Side-chain substitutions in a minibinder against a bacterial MPN domain-containing protein

The target is a bacterial MPN domain-containing protein, possibly represented here by a single domain.

Target sequence: MLYFSKKIYEEMISHAKEIYPHEVCGALVGELQSKFKGREQEISKNVLKIYRMENINKDRAHDRYEINPKELLKIEKEASADGLQVIGFYHSHPDHPDRPSGFDRERGWPSYAYIIISVRNGKDISVKSWTFDEETEPFREEEMRIIN

Starting binder, a helical minibinder of 63 residues: MSRADRFQAYRFMRRLAAELAPGITDEEYVELKRAFREAMDEAKSVEEVVERAERIAEEFRRQ

The target site combines a helical face (Pro69, Leu72, Leu73, Glu76), strand residues (Leu32, Gln41, Ile43, Phe89), a loop running from Gly108 to Tyr112 and an acidic loop from Asp133 to Glu135. The binder meets it with its first two helices.

Nothing here has been tested at the bench: all structures and effects on binding are computed. Each round alters the template, meaning the best design so far, and is judged against it. Substitutions always refer to the binder.

Round 1. With F7P and R11K together, predicted binding worsens. In the template's first helix, Phe7 rests against target Leu32, Ser111 and Tyr112, while Arg11 hydrogen-bonds to target Gln85 and touches Tyr112. The variant cannot be placed reliably, so its contacts are unknown. Proline removes an aromatic ring and tends to disrupt helices, making it a plausible but unproven cause. Neither substitution is kept.

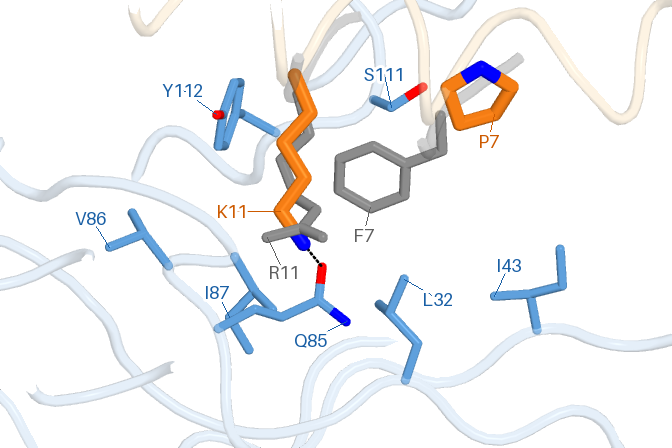
F7P and R11K near target Leu32, Gln85, Ser111 and Tyr112, with old side chains gray, new ones orange and target residues blue. These views use one predicted model apiece and draw its polar contacts as dashes; only those that persist from model to model count as bonds in the text.

Round 2. Under R14K and E19Y, binding is predicted to be worse. Binder Arg14 lies among target Leu72, Phe89, Trp109 and Tyr112, and binder Glu19 leans on target Leu73. Again no dependable binding geometry emerges, leaving no contacts to explain the loss or assign it to either change. The template stands.

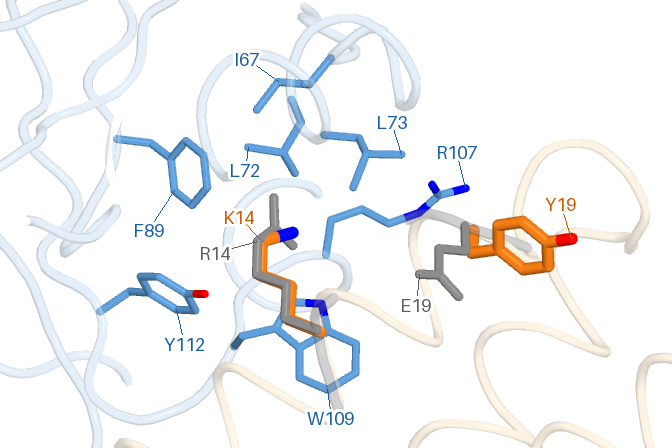
R14K and E19Y with target Leu72, Leu73, Phe89, Trp109 and Tyr112.

Round 3. Should Y10N and R15L be adopted, the target is expected to be held far more tightly. Asn10 preserves the tyrosine's contact with target Pro110 and adds a hydrogen bond to target Ser111. Leu15 settles against target Leu72, Leu73 and Glu76, where arginine only grazed the last two. Binder Arg11 also gains a salt bridge to target Glu76, although binder Arg6 loses its bridge to target Glu134. The new hydrogen bond and the nonpolar packing may both contribute, and the pair enters the template.

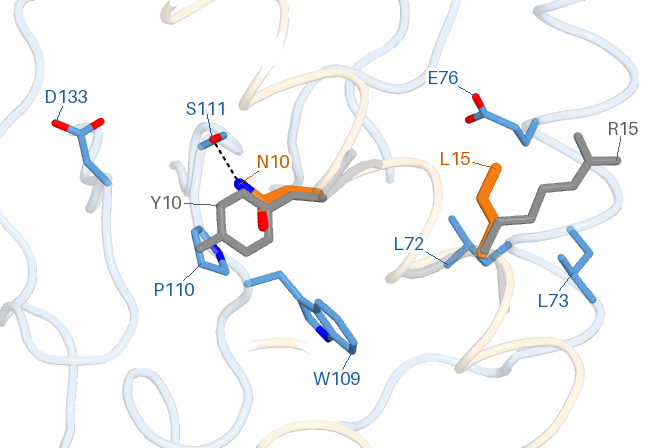
Y10N and R15L with target Leu72, Leu73, Glu76, Pro110 and Ser111.

Round 4. For A4L with M40R, the model expects binding to rise. Leu4 retains the backbone hydrogen bond to target Gln41 and reaches target Leu32 and Ile43, a greasy patch that alanine does not cover. In the second helix, Met40 had no stable partner, whereas Arg40 forms a salt bridge with target Glu135. The Arg6 bridge also returns. Both substitutions suit their surroundings, and both are carried forward without separate credit.

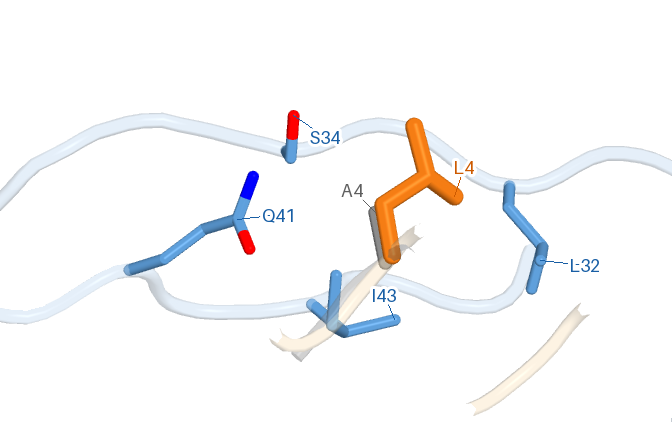
A4L beside target Leu32, Ser34, Gln41 and Ile43.

Round 5. The substitution is A18H, and predicted binding worsens sharply. Ala18, late in the first helix, fits against target Pro69 and Leu73, but histidine retains only Pro69. A bulky, polar ring probably fits poorly where the two helices approach closely. Alanine stays.

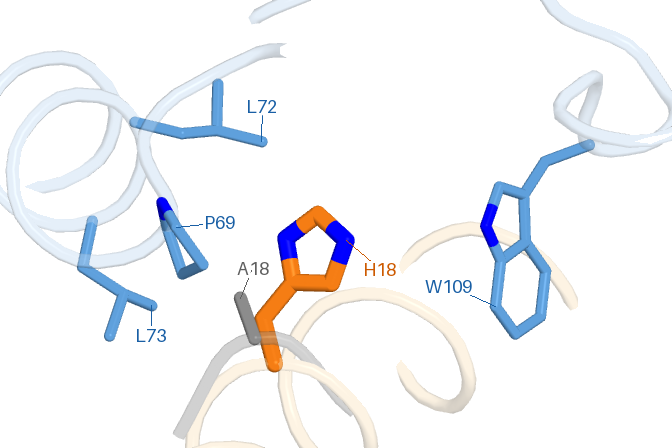
A18H facing target Pro69, Leu72 and Leu73.

Round 6. Under R3I and R11L, modelled binding is far worse. Ile3 maintains the contacts with target Gln41 and Ile43 but forfeits the salt bridge to target Asp133. Leu11 touches target Gln85 and Tyr112 but cannot pair with Glu76. Losing these charge pairs seems to outweigh any relief from removing binder Arg3 from the vicinity of target Arg140, though the cost cannot be divided between the positions. Both arginines are retained.

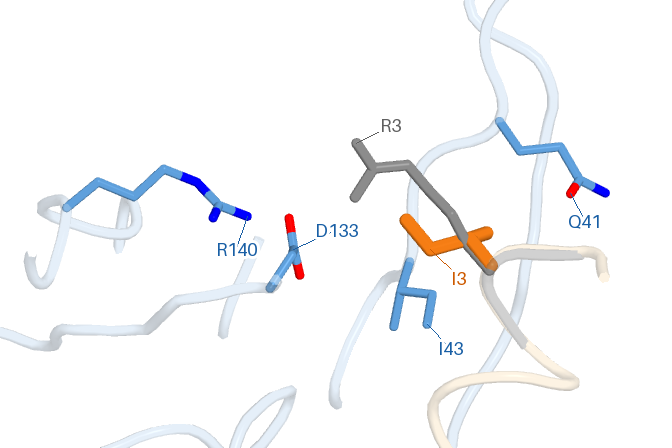
R3I with target Gln41, Ile43, Asp133 and Arg140.

Round 7. Should M13S and R40H be adopted, the predicted hold on the target becomes much weaker. Binder Met13 lies against target Trp109, which the short, polar serine hardly reaches. His40 gives up the salt bridge to target Glu135 and finds no lasting replacement. Several contacts along the first helix also lapse, including Leu15 with target Leu72. Either substitution could be responsible, and both are discarded.

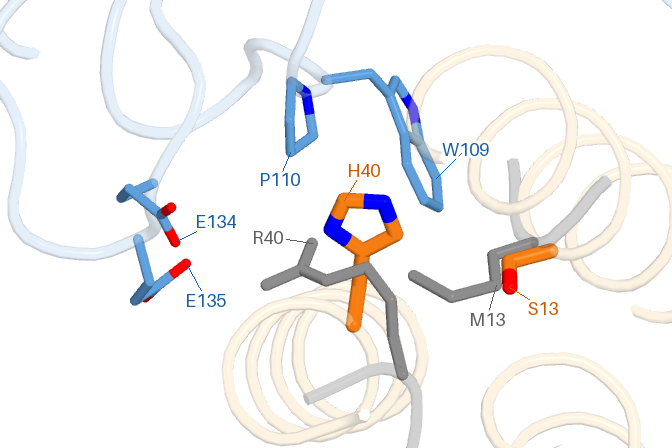
R40H and M13S with target Trp109, Pro110, Glu134 and Glu135.

Round 8. For L15M, the model expects binding to hold roughly steady. Methionine keeps the contact with target Glu76 but loses those with Leu72 and Leu73. The contacts do not explain why this costs so little. Leucine remains in the template.

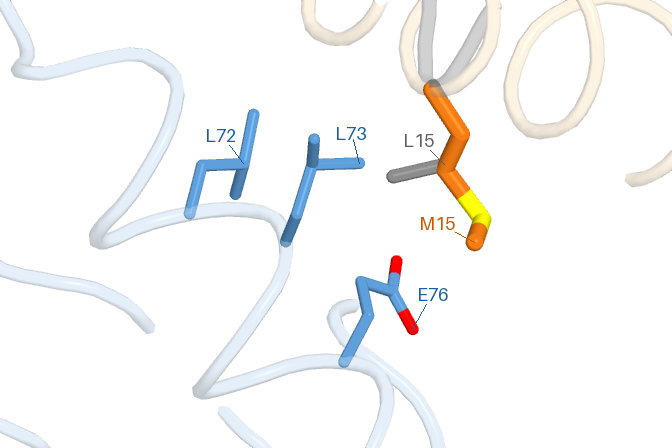
L15M against target Leu72, Leu73 and Glu76.

Round 9. With R37N, predicted binding holds at about the same level. Like the arginine it replaces in the second helix, Asn37 lies against target Glu135, and it adds a hydrogen bond there. Binder Arg40 meanwhile loses its bridge to that glutamate, so one polar interaction may simply replace another. The substitution is not taken up.

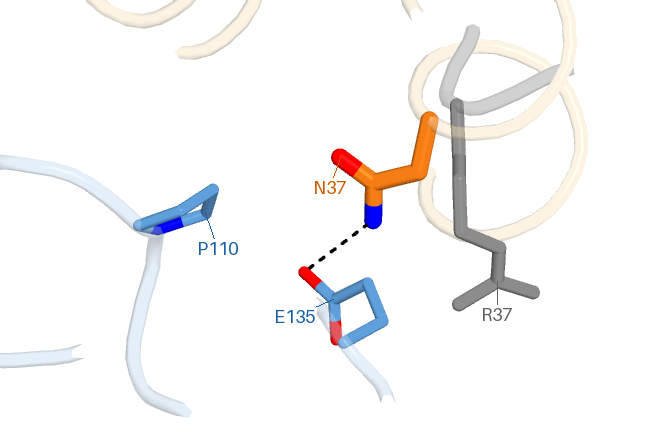
R37N near target Pro110 and Glu135.

Round 10. Under A18I, binding is predicted to be far worse. Isoleucine still touches target Pro69 and Leu73, but binder Arg14 loses target Leu72, Leu15 loses target Leu73 and Phe7 loses target Lys45. The branched side chain appears to wedge the helix away from the surface, suggesting that hydrophobicity alone is insufficient here. Ala18 is kept.

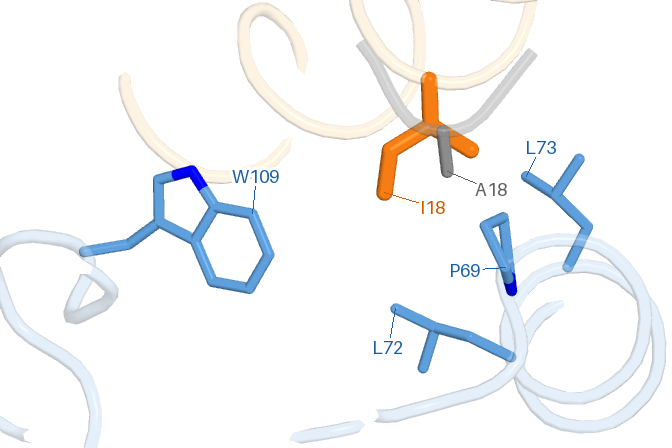
A18I with target Pro69, Leu72, Leu73 and Trp109.

Round 11. Should R37A be adopted, the target is expected to be held about equally tightly. Alanine still contacts target Glu135. Binder Tyr29 engages target Trp109 as Met13 releases it, and the Arg40 bridge again disappears. Together with round 9, this suggests that neither a long side chain at position 37 nor that bridge is essential. The template is unchanged.

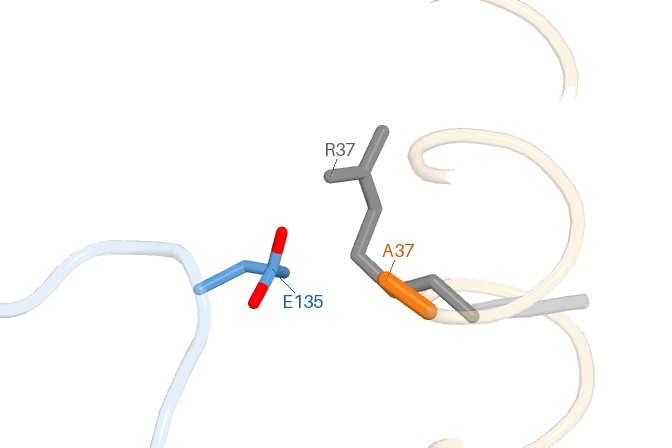
R37A beside target Glu135.

Round 12. For R14H with A18L, the model expects binding to stay much as it is. His14 keeps target Phe89, Trp109 and Tyr112 and hydrogen-bonds to the tyrosine, but no longer reaches Leu72. Leu18 adds target Leu72 to the alanine's contacts, while binder Leu15 loses it. The level result could conceal opposing effects, and neither change is retained.

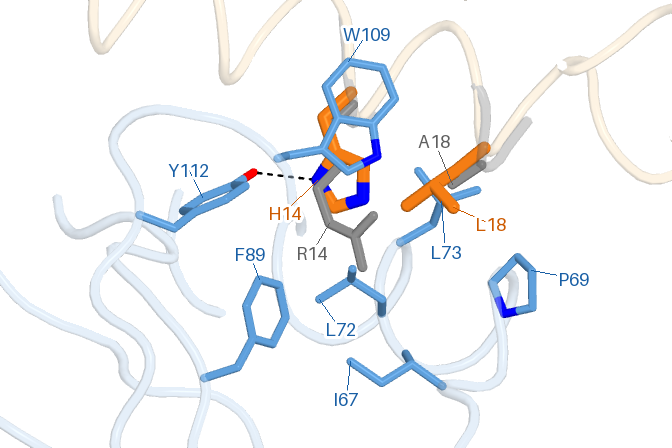
R14H and A18L among target Pro69, Leu72, Leu73, Phe89, Trp109 and Tyr112.

Round 13. The substitution is R14M, and predicted binding improves. Methionine touches the same target residues as arginine: Leu72, Phe89, Trp109 and Tyr112. The gain therefore probably reflects chemistry, since a flexible, uncharged chain can fill this largely nonpolar pocket without the cost of burying a charge. Met14 joins the template.

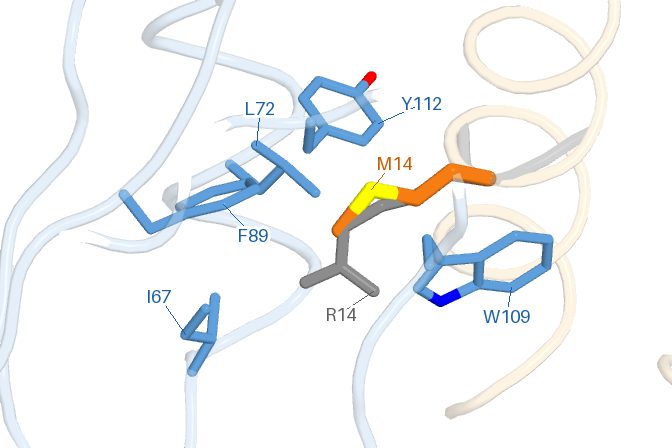
R14M amid target Leu72, Phe89, Trp109 and Tyr112.

Round 14. Under R6K, modelled binding is essentially unaffected. Near the start of the first helix, lysine makes the same salt bridge to target Glu134 as arginine, so either cation appears to serve. Arg6 stays.

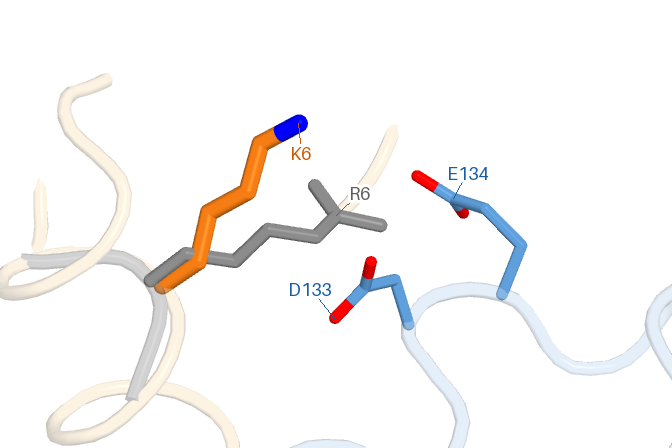
R6K near target Asp133 and Glu134.

Round 15. Should V30L be adopted, the predicted grip on the target remains about the same. Val30, in the second helix, has no persistent target contact, whereas leucine reaches target Glu106. Binder Asp26 also pairs with target Arg107, and Tyr29 hydrogen-bonds to target Trp109. These additions may be too peripheral to matter, and valine is kept.

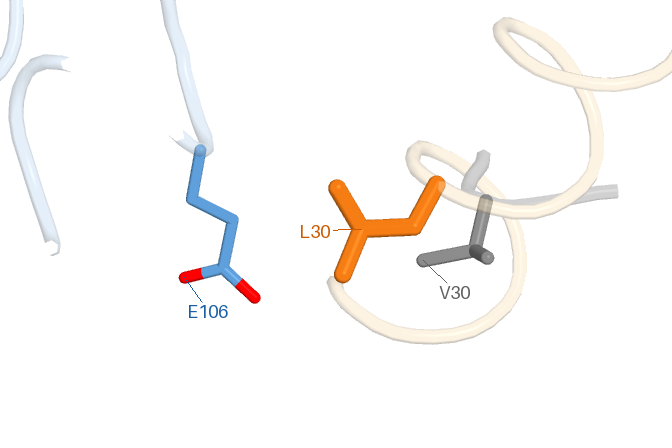
V30L beside target Glu106.

Round 16. For A18L alone, the model expects binding to fall. Leucine exchanges target Leu73 for Leu72, while binder Leu15 loses Leu72 and Met13 loses target Trp109. Crowding is again a likely cause. The same leucine was tolerated alongside His14 in round 12, perhaps because histidine leaves room near Leu72 or supplies an offsetting gain. Alanine remains.

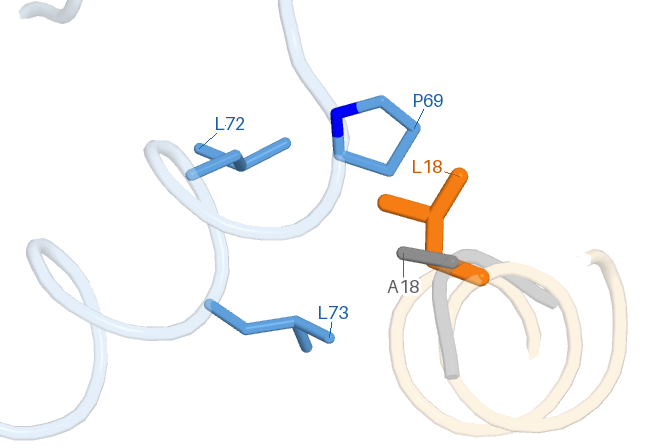
A18L against target Pro69, Leu72 and Leu73.

Round 17. With Y29F and E48D, predicted binding is little changed. Binder Tyr29 only brushes target Trp109, whereas Phe29 lies against target Arg64 and Tyr65. Binder Met14 and Thr25 also pick up contacts with that segment, yet no net benefit follows. Position 48, in the third helix, makes no sustained target contact with either acid. Neither substitution is adopted.

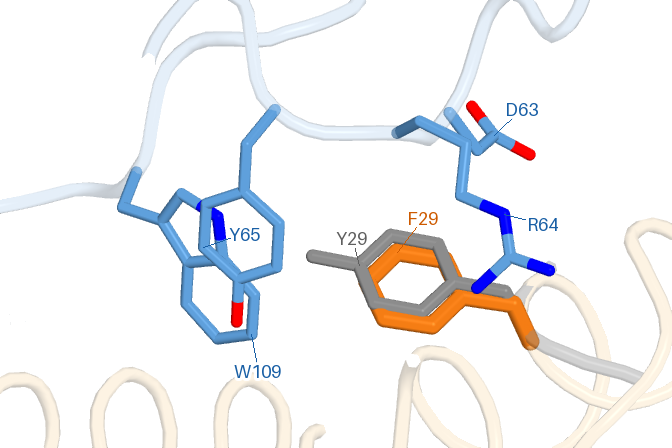
Y29F with target Asp63, Arg64, Tyr65 and Trp109.

The best design overall is the template from round 13, carrying A4L, Y10N, R14M, R15L and M40R. It is predicted to bind far better than the starting design, and its interface is modelled with confidence.

Final sequence: MSRLDRFQANRFMMLLAAELAPGITDEEYVELKRAFREARDEAKSVEEVVERAERIAEEFRRQ

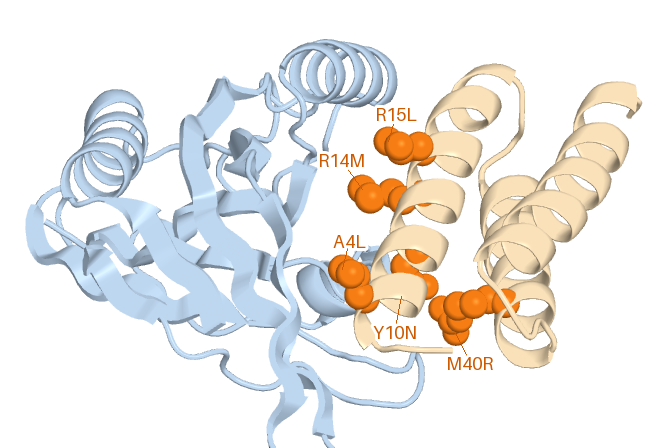
The final complex, with the target pale blue, the binder pale orange and side chains that differ from the start shown as orange spheres.

The predictions favor a binder whose first helix carries the interface. The clearest single gain is uncharged methionine at position 14, in the pocket formed by target Leu72, Phe89, Trp109 and Tyr112. Around it, the preferred design places Leu4 on target Leu32 and Ile43, Phe7 on target Leu32 and Tyr112, Met13 on target Trp109, and leucine, or equally methionine, at position 15 against the target helix. Asn10 supplies a hydrogen bond to target Ser111. Positive side chains at binder positions 3, 6 and 11 complement target Asp133, Glu134 and Glu76, although most of these preferences rest on paired substitutions. Positions 29, 30, 37 and 48 tolerate the changes tried, and the bridge from binder Arg40 appears dispensable.

The predictions argue most clearly against enlarging binder Ala18 on its own. Less certainly, they also disfavor proline within the first helix, removing the charges at positions 3 and 11 together, and shortening Met13 while replacing Arg40.